# Mutating a nanobody against a xylose isomerase-like TIM barrel protein

The target was a bacterial xylose isomerase-like TIM barrel domain-containing protein.

Target sequence: MNQYPFRLGTTSYIIPAEILPNVRYLAGKVQDVELVLFEVEEGSGNLPNSKQIAELCNIAADNDLTYTVHLPLDLRLADDGSPLHTSLEKAKRVIDCTRELDPWAYVLHLDGKSVRGGAVTKVMRHWQDNAVRSLEIVGRWAGDLKKLAVENIEGYPLNFYEPVLEQIAVSRAVDIGHLWLDHNDPVAYLRKALPRTSVIHIHGIDGRDHKSLAHVPAEKLHAVFDELVRAKYQGVLTIEVFSEDDFLTSCAAIKAIMKEKTFFPA

Starting nanobody, numbered sequentially: QVQLQESGGGLVQAGGSLRLSCAASGSISSMDPMTWYRQAPGKQREWVATMIVERVLRYASSVEGRFTLSRDNAKNTVYLQMNSLKPEDTAVYYCNLERSSGEYWGQGTQVTVSS

Modelled complex:
Amino acid sequence: MNQYPFRLGTTSYIIPAEILPNVRYLAGKVQDVELVLFEVEEGSGNLPNSKQIAELCNIAADNDLTYTVHLPLDLRLADDGSPLHTSLEKAKRVIDCTRELDPWAYVLHLDGKSVRGGAVTKVMRHWQDNAVRSLEIVGRWAGDLKKLAVENIEGYPLNFYEPVLEQIAVSRAVDIGHLWLDHNDPVAYLRKALPRTSVIHIHGIDGRDHKSLAHVPAEKLHAVFDELVRAKYQGVLTIEVFSEDDFLTSCAAIKAIMKEKTFFPA
Amino acid sequence: QVQLQESGGGLVQAGGSLRLSCAASGSISSMDPMTWYRQAPGKQREWVATMIVERVLRYASSVEGRFTLSRDNAKNTVYLQMNSLKPEDTAVYYCNLERSSGEYWGQGTQVTVSS
């Protein structure tokens, strides 16, 4: 078998077409597609209707394909502690829309902006308790806490979410591109994070983020993929790019890196 | 921290064309949605067009087929090409950037379409 030990994925916007033509293009090329979902005015968003969901299900069944979904806003409770916050409302609409796809994961951020620079113990603990409550709410909608994948965010301390993750059995998402942008060591982070990691986002930088991995120095790519092989990572690895050239050259970069490594299917 | 600056507005006769620019200073992501709104005197602000990621484009029905979004990544600038302009397109045009840290707005640029 020529597949990697992990599930290779990319975004739903690789060719200049809507979600379904993109997924048809990607079928047989990847094992996961990250659905890029949005709402805009006049009903011009792209949340799939029931007919489109049925077709996505068929493509997935025919091609050993899964979907991942990124929730649209950083999760928090309202200021009064109630669940009546836009972040939860939008998360619910996305989860309801995609439930029949049985996504591999819902990738999400927790809104820690008020405390990420530091806070006295009581304030930090309160934030942590509210983060756990937000995850419990979204977990009920998703039907499984392990479908929630909490992602590291640019500009936060690396261990910021650990007290929350100790209290609730959700998964992790790791964004390698953001670790590179913050000048952090992704290998050190992965050694801690991988046992609970269900999704990895990876992309290069060429003046801006979400570009081909061909722009990443080979030694940095080797360091990351060595750790994935060592840990026997079997989750999703998403090439988070938005053009055919960036996708194809990223696939070639991964192929070259992995050719030099010994690995076994799970 | 982001600052947005619109430019390219002006006076044009009906049927003419203008290209608006929204230049961003500071760090932005390819994933940050960029939106154009417009507001005519005495009217509520209305949505014109949104760019999501570098290439997913959406337009209000009143401008679809006449207006086109594009991006110059090297200049960190989003463009709104406005063709077949009508007097009802007269407004102040604003660009907007949505991020998890909040919304950012430019100061606006005036477009006036004379009959």
């Amino acid at each position: 078998m020529n597949q990697y030990p992990f599930r290779l994925g990319t975004t739903s916007y690789i060719i200049p077409a809507e979600i379904l033509p993109n997924v048809r293009y990607l079928a047989g090329k990847v094992q996961d597609v990250e659905l890029v979902l949005f709402e805009v005015e006049e009903g011009s968003g792209n949340l799939p209707n029931s007919k489109q969901i049925a077709e996505l299900c068929n493509i997935a069944a025919d091609n050993d394909l899964t979907y991942t979904v990124h929730l649209p806003l950083d999760l928090r409770l309202a200021d009064d502690g109630s669940p009546l916050h836009t972040s939860l409302e939008k998360a619910k609409r996305v989860i309801d829309c995609t439930r029949e796809l049985d996504p591999w994961a819902y990738v999400l951020h927790l809104d820690g902006k008020s405390v990420r620079g530091g806070a006295v113990t009581k304030v930090m603990r309160h934030w942590q308790d509210n983060a756990v409550r937000s995850l419990e709410i979204v977990g009920r909608w998703a039907g499984d806490l392990k479908k929630l994948a909490v992602e590291n965010i640019e500009g936060y301390p690396l261990n910021f979410y650990e007290p929350v993750l100790e209290q609730i059995a959700v998964s992790r998402a790791v964004d390698i591109g953001h670790l590179w942008l913050d000048h952090n060591d992704p290998v050190a982070y992965l050694r801690k994070a991988l046992p609970r990691t269900s999704v990895i986002h990876i992309h290069g930088i060429d003046g801006r983020d979400h570009k081909s991995l061909a722009h990443v120095p080979a030694e940095k790519l080797h360091a990351v993929f060595d750790e994935l092989v060592r840990a026997k990572y079997q989750g999703v690895l998403t090439i988070e790019v938005f053009s055919e050239d960036d996708f194809l050259t990223s696939c070639a970069a991964i192929k070259a890196i992995m050719k030099e490594k010994t690995f076994f299917p799970a | 921290q982001v600052q947005l600056q619109e430019s390219g507005g002006g006076l044009v006769q009906a049927g003419g064309s203008l290209r608006l620019s929204c230049a961003a200073s500071g760090s932005i992501s390819s994933m940050d949605p960029m939106t154009w709104y417009r507001q005519a005197p005495g009217k509520q602000r209305e949505w014109v067009a949104t760019m999501i990621v570098e290439r997913v484009l959406r337009y209000a029905s009143s401008v679809e087929g006449r207006f086109t979004l594009s991006r110059d990544n090297a200049k960190n600038t989003v463009y709104l090409q406005m063709n077949s302009l009508k007097p009802e397109d007269t407004a102040v045009y604003y660009c907007n950037l949505e991020r998890s840290s909040g919304e950012y707005w430019g100061q606006g640029t005036q477009v006036t379409v004379s009959s």

Every structure and outcome here came from computational prediction, and none was measured in a lab.

## R58T

Given R58T in CDR2, binding was expected to be weaker than for the starting design, which remained the template. The binder's Arg58 had formed a salt bridge with target Glu18, hydrogen-bonded to the Ser44 backbone and lain against Phe38, Val40 and Ser44. Threonine kept only the Phe38 contact, and the pose shifted. A short, neutral side chain probably could not span this patch or complement its charge.

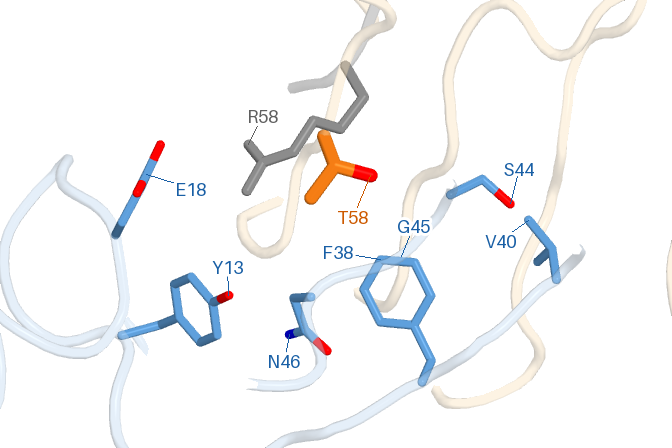
R58T near target Glu18, Phe38, Val40 and Ser44, with the old side chain in gray, the new one in orange and target residues in blue. Dashes in these pictures mark polar contacts in a single prediction; only those that persist from model to model count as bonds in the text.

## S101W

With S101W in CDR3, predicted affinity stayed about level, so the template was kept. Serine had only grazed target Lys113, whereas tryptophan rested against Arg116, Glu154 and Gly155. The binder's Ser30 and Arg55 lost hydrogen bonds to the target backbone, which may have offset the added packing.

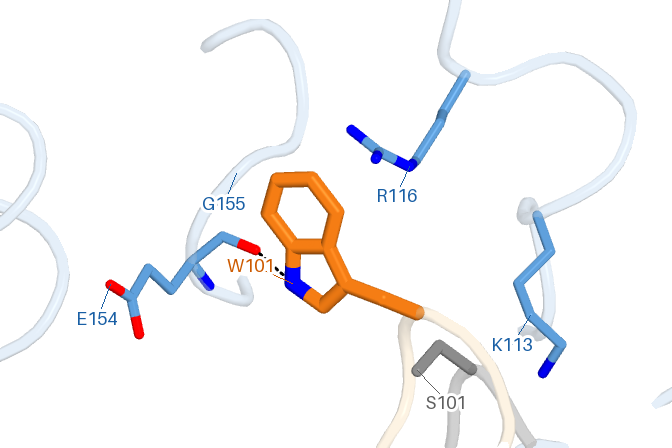
S101W with target Lys113, Arg116, Glu154 and Gly155.

## R55E

The prediction for R55E in CDR2 was a steep decline from the template, and the mutation was dropped. Arginine had hydrogen-bonded to the backbones of target Ile14 and Phe242 while packing against Ile15 and Pro16. Glutamate merely brushed Pro16, and the pose moved. A carboxylate cannot donate those hydrogen bonds and was probably a poor match for the nonpolar side chains nearby.

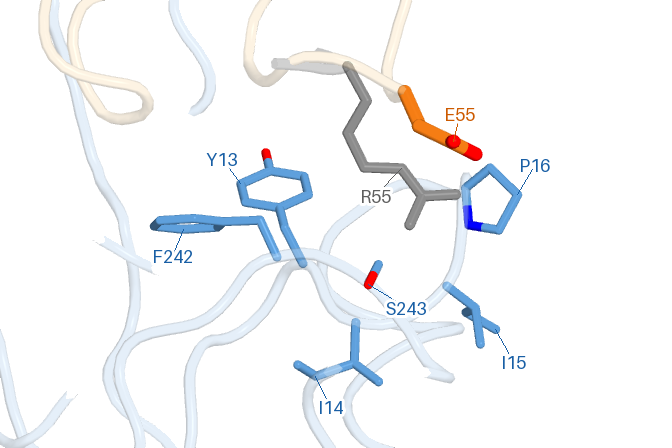
R55E with target Ile14, Ile15, Pro16 and Phe242.

## S30D and R55F

The variant carrying S30D and R55F had higher predicted affinity than the template and replaced it. The binder's Phe55 gave up arginine's hydrogen bonds but covered target Tyr13, Ile15 and Pro16, a plausible seat for an aromatic ring. In CDR1, Ser30 had hydrogen-bonded to target Arg208 and Asp209 and touched His210, while Asp30 lay against Phe242 instead. The pose also shifted, and neither mutation was tested alone, so the credit could not be divided.

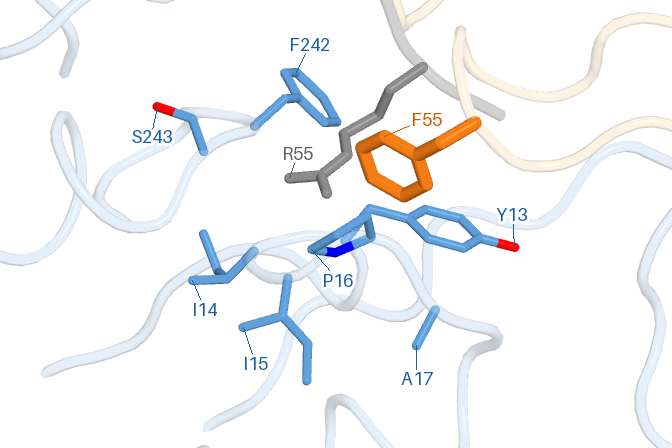
R55F with target Tyr13, Ile15, Pro16 and Phe242.

## E98Q and S101P

Given E98Q and S101P in CDR3, expected binding was essentially unaltered, and neither was kept. The binder's Gln98 turned a salt bridge with target Lys90 into a hydrogen bond. Its Pro101 traded a backbone hydrogen bond to target Lys113 for packing against Asp111 and Lys113. Neighboring Ser100 lost hydrogen bonds to target Asp74 and His109, suggesting that these polar contacts were minor or replaceable.

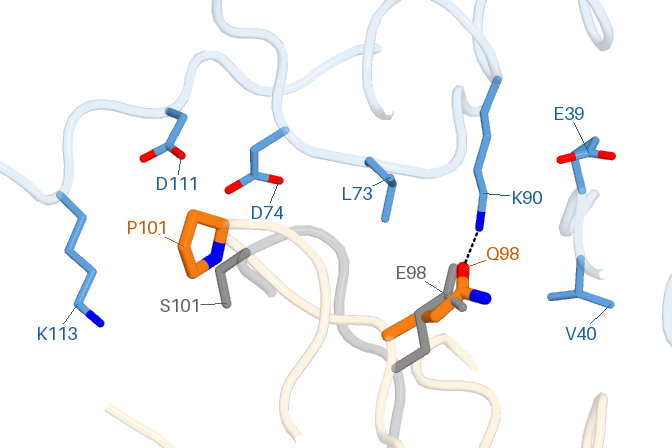
E98Q and S101P with target Asp74, Lys90, Asp111 and Lys113.

## S29Y and S100R

With S29Y and S100R, modelled affinity stayed roughly put, as did the template. Binder position 29 only skimmed the target's Arg208 loop as either residue. The binder's Arg100 preserved the backbone pairing with target Asp74, but exchanged serine's other hydrogen bonds, to Asp74 and His109, for a bond to His70 and packing against His70 and Pro72. It looked like an even trade.

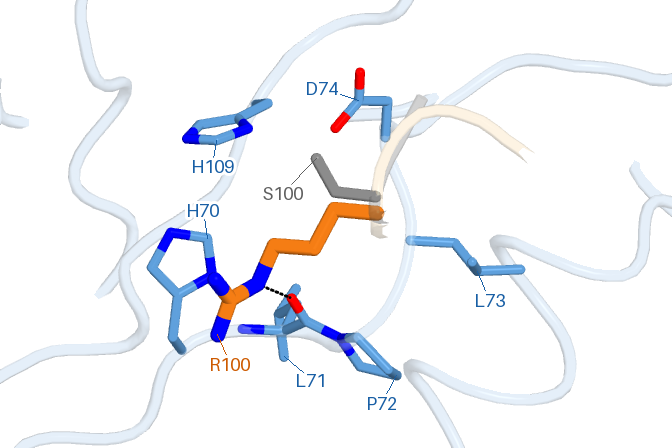
S100R with target His70, Pro72, Asp74 and His109.

## F55E

F55E brought a large decline in predicted affinity and was discarded. Where phenylalanine had spanned target Tyr13, Ile15 and Pro16, glutamate reached only Pro16. A new salt bridge between binder Asp30 and target Arg208 did not make up for it. As with R55E, the likely cost was lost contact combined with a negative charge against a nonpolar patch.

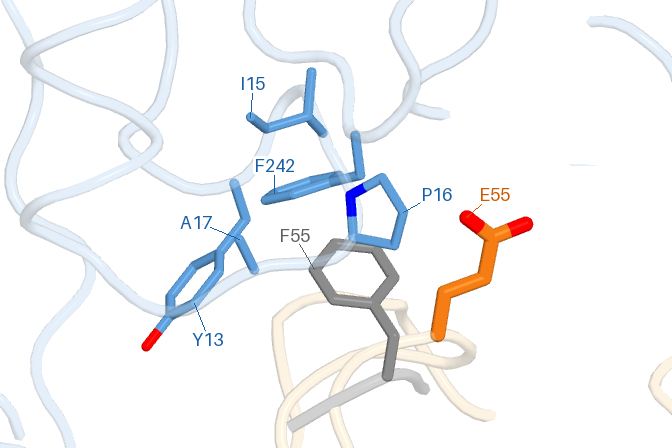
F55E with target Tyr13, Ile15 and Pro16.

## V56T

The V56T variant's computed affinity was about the same as the template's, so valine stayed in CDR2. Threonine, similar in shape, kept the contact with target Tyr13 and added a hydrogen bond to the Ala17 backbone. That bond may only have repaid the cost of stripping water from the hydroxyl. Other contacts came and went too, with binder Phe55 losing touch with target Tyr13.

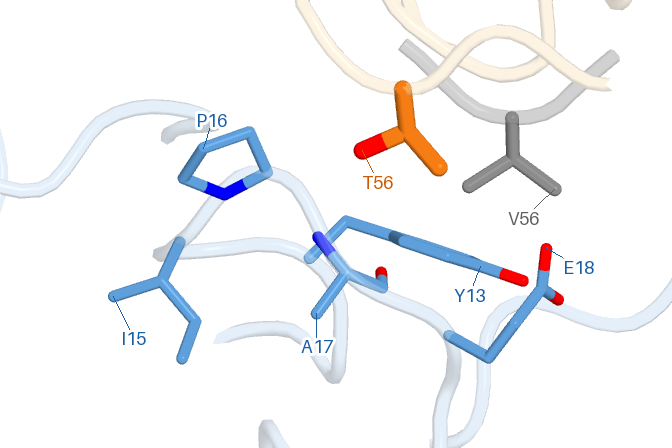
V56T with target Tyr13, Pro16 and Ala17.

## D30E and R99E

Given D30E and R99E, binding was expected to diminish, and the template stood. The binder's Glu30 retained the contact with target Phe242 and gained a salt bridge to Arg208, while binder position 99 scarcely met target Leu73 before or after. These contacts did not explain the decline, and neither mutation could be singled out.

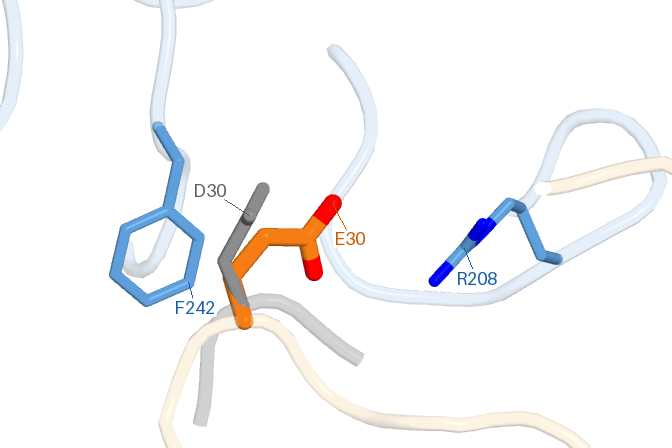
D30E with target Arg208 and Phe242.

## I52F

With I52F in CDR2, predicted affinity increased, and this variant became the template. Isoleucine had touched target Tyr13, Phe38, Gly45 and Asn46. Phenylalanine kept the aromatic partners, left Gly45 and Asn46, and reached Val36, so the larger ring probably fitted this hydrophobic surface better.

The pose shifted as well. Binder Trp47 gained contact with target Val40 and Glu41, and binder Asp30 paired with target Arg208. The improvement came despite CDR3 losing its salt bridge to target Lys90 and its backbone pairing with Asp74.

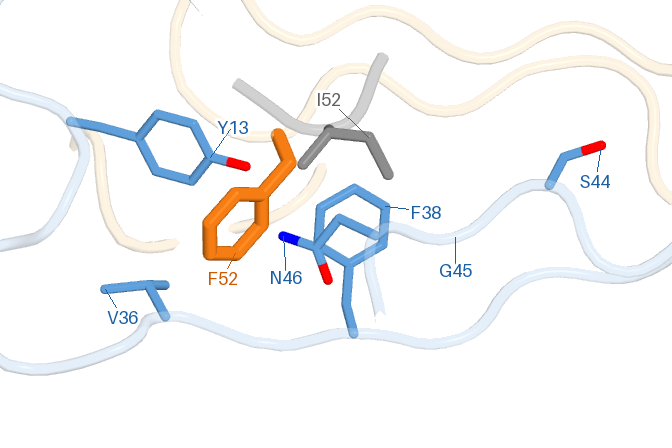
I52F with target Tyr13, Val36, Phe38, Gly45 and Asn46.

## F55L and G102F

The prediction for F55L with G102F was a sharp fall from the template, and both were dropped. The binder's Leu55 still met target Tyr13 and Pro16 but lost Ile15, and its Phe52 came away from target Tyr13. In CDR3, Phe102 leaned on target Lys113, which glycine had hardly reached. Leucine may have been unable to replace the ring's broad, flat face, although the bulk and reduced backbone freedom at position 102 could also have been responsible.

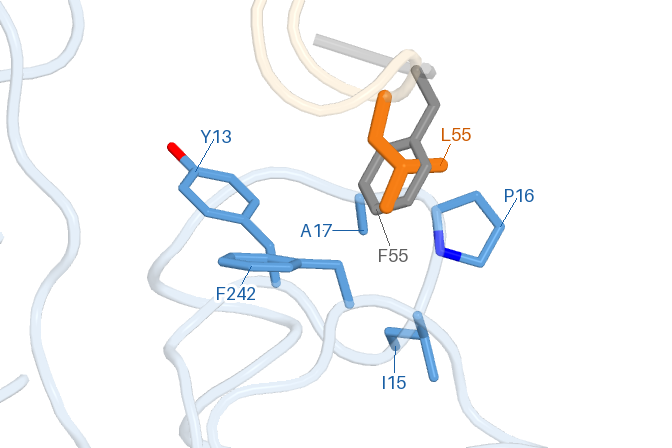
F55L with target Tyr13, Ile15 and Pro16.

## P33L

The P33L variant's modelled affinity was higher than the template's, and this CDR1 mutation was carried forward. Proline had made no consistent target contact in that template, whereas leucine reached target Phe38, which binder Phe52 also touched. Extending this hydrophobic cluster apparently outweighed losses elsewhere, including the contacts of framework Trp47 and Ser61 with target Glu42.

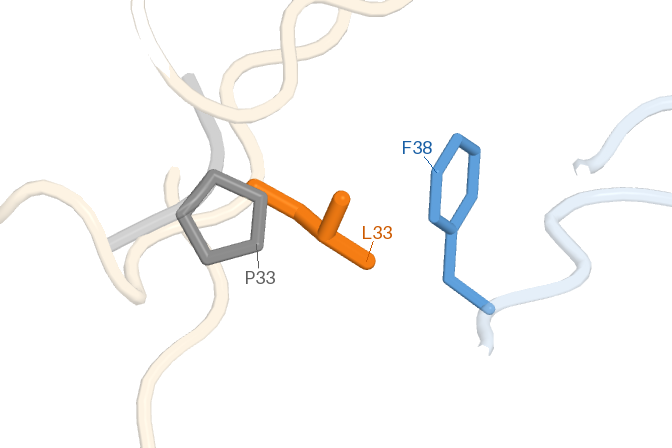
P33L with target Phe38.

## S29L

Given S29L, expected binding was much the same, and the template was unchanged. Serine had grazed target Asp209 and His210, and leucine just grazed Arg208. As with tyrosine earlier, this position seemed too peripheral for a bigger side chain to matter.

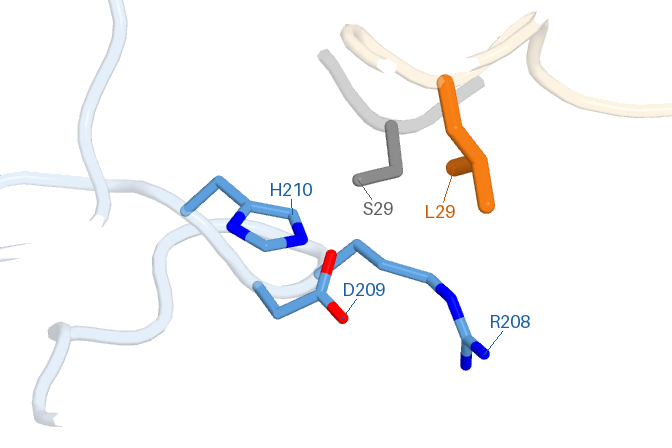
S29L with target Arg208, Asp209 and His210.

## M31I

With M31I in CDR1, predicted affinity held about steady, so methionine was retained. It had touched target Val36, His210 and Phe242, while the shorter, branched isoleucine kept only Phe242. Binder Arg58 gained a hydrogen bond to the target's Ser44 backbone. Either that compensated, or the lost packing had contributed little.

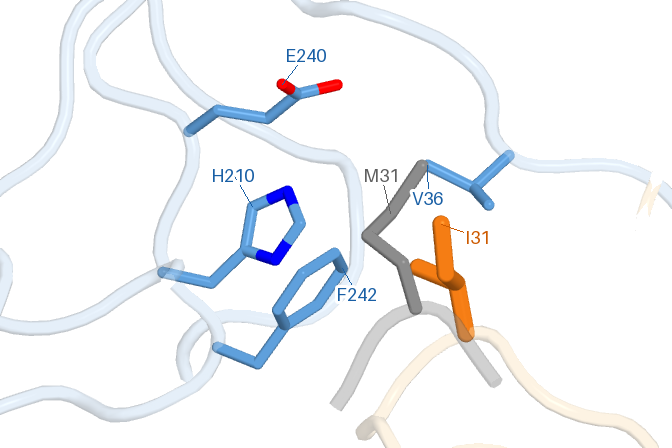
M31I with target Val36, His210 and Phe242.

## The final design and what the target favored

The best design combined S30D, P33L, I52F and R55F. It was predicted to bind far better than the starting nanobody, with a confidently modelled interface.

Final sequence: QVQLQESGGGLVQAGGSLRLSCAASGSISDMDLMTWYRQAPGKQREWVATMFVEFVLRYASSVEGRFTLSRDNAKNTVYLQMNSLKPEDTAVYYCNLERSSGEYWGQGTQVTVSS

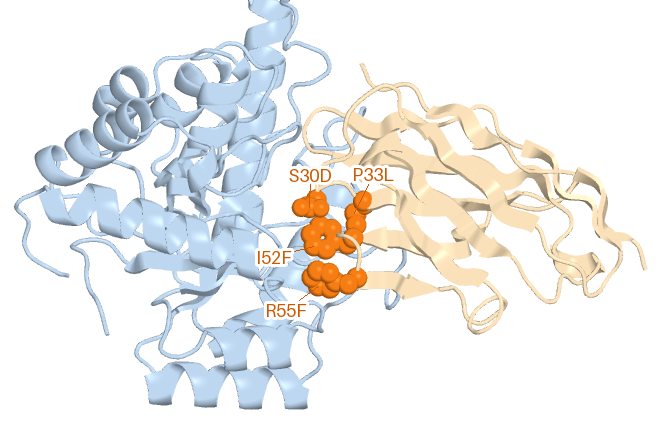
The final complex, with the target in pale blue, the binder in pale orange and the side chains that differ from the start as orange spheres.

The predictions favored hydrophobic packing by CDR1 and CDR2 against the target's loops. That meant an aromatic ring at binder position 52 for target Tyr13, Val36 and Phe38, another at 55 for target Tyr13, Ile15 and Pro16, and leucine at 33 to reach target Phe38. They also favored keeping the binder's long, positive Arg58, which paired with target Glu18. Binder Asp30 came along with Phe55, and its own value remained unknown.

The changes to avoid were glutamate at binder position 55 above all, then threonine at 58. F55L with G102F and D30E with R99E were also disfavored, though tested only as pairs. The mutations tried at binder positions 29, 31, 56, 98, 100 and 101 made little predicted difference, even when they added contacts. Extra bulk was favored chiefly where it met the hydrophobic surface around the target's Tyr13 and Phe38.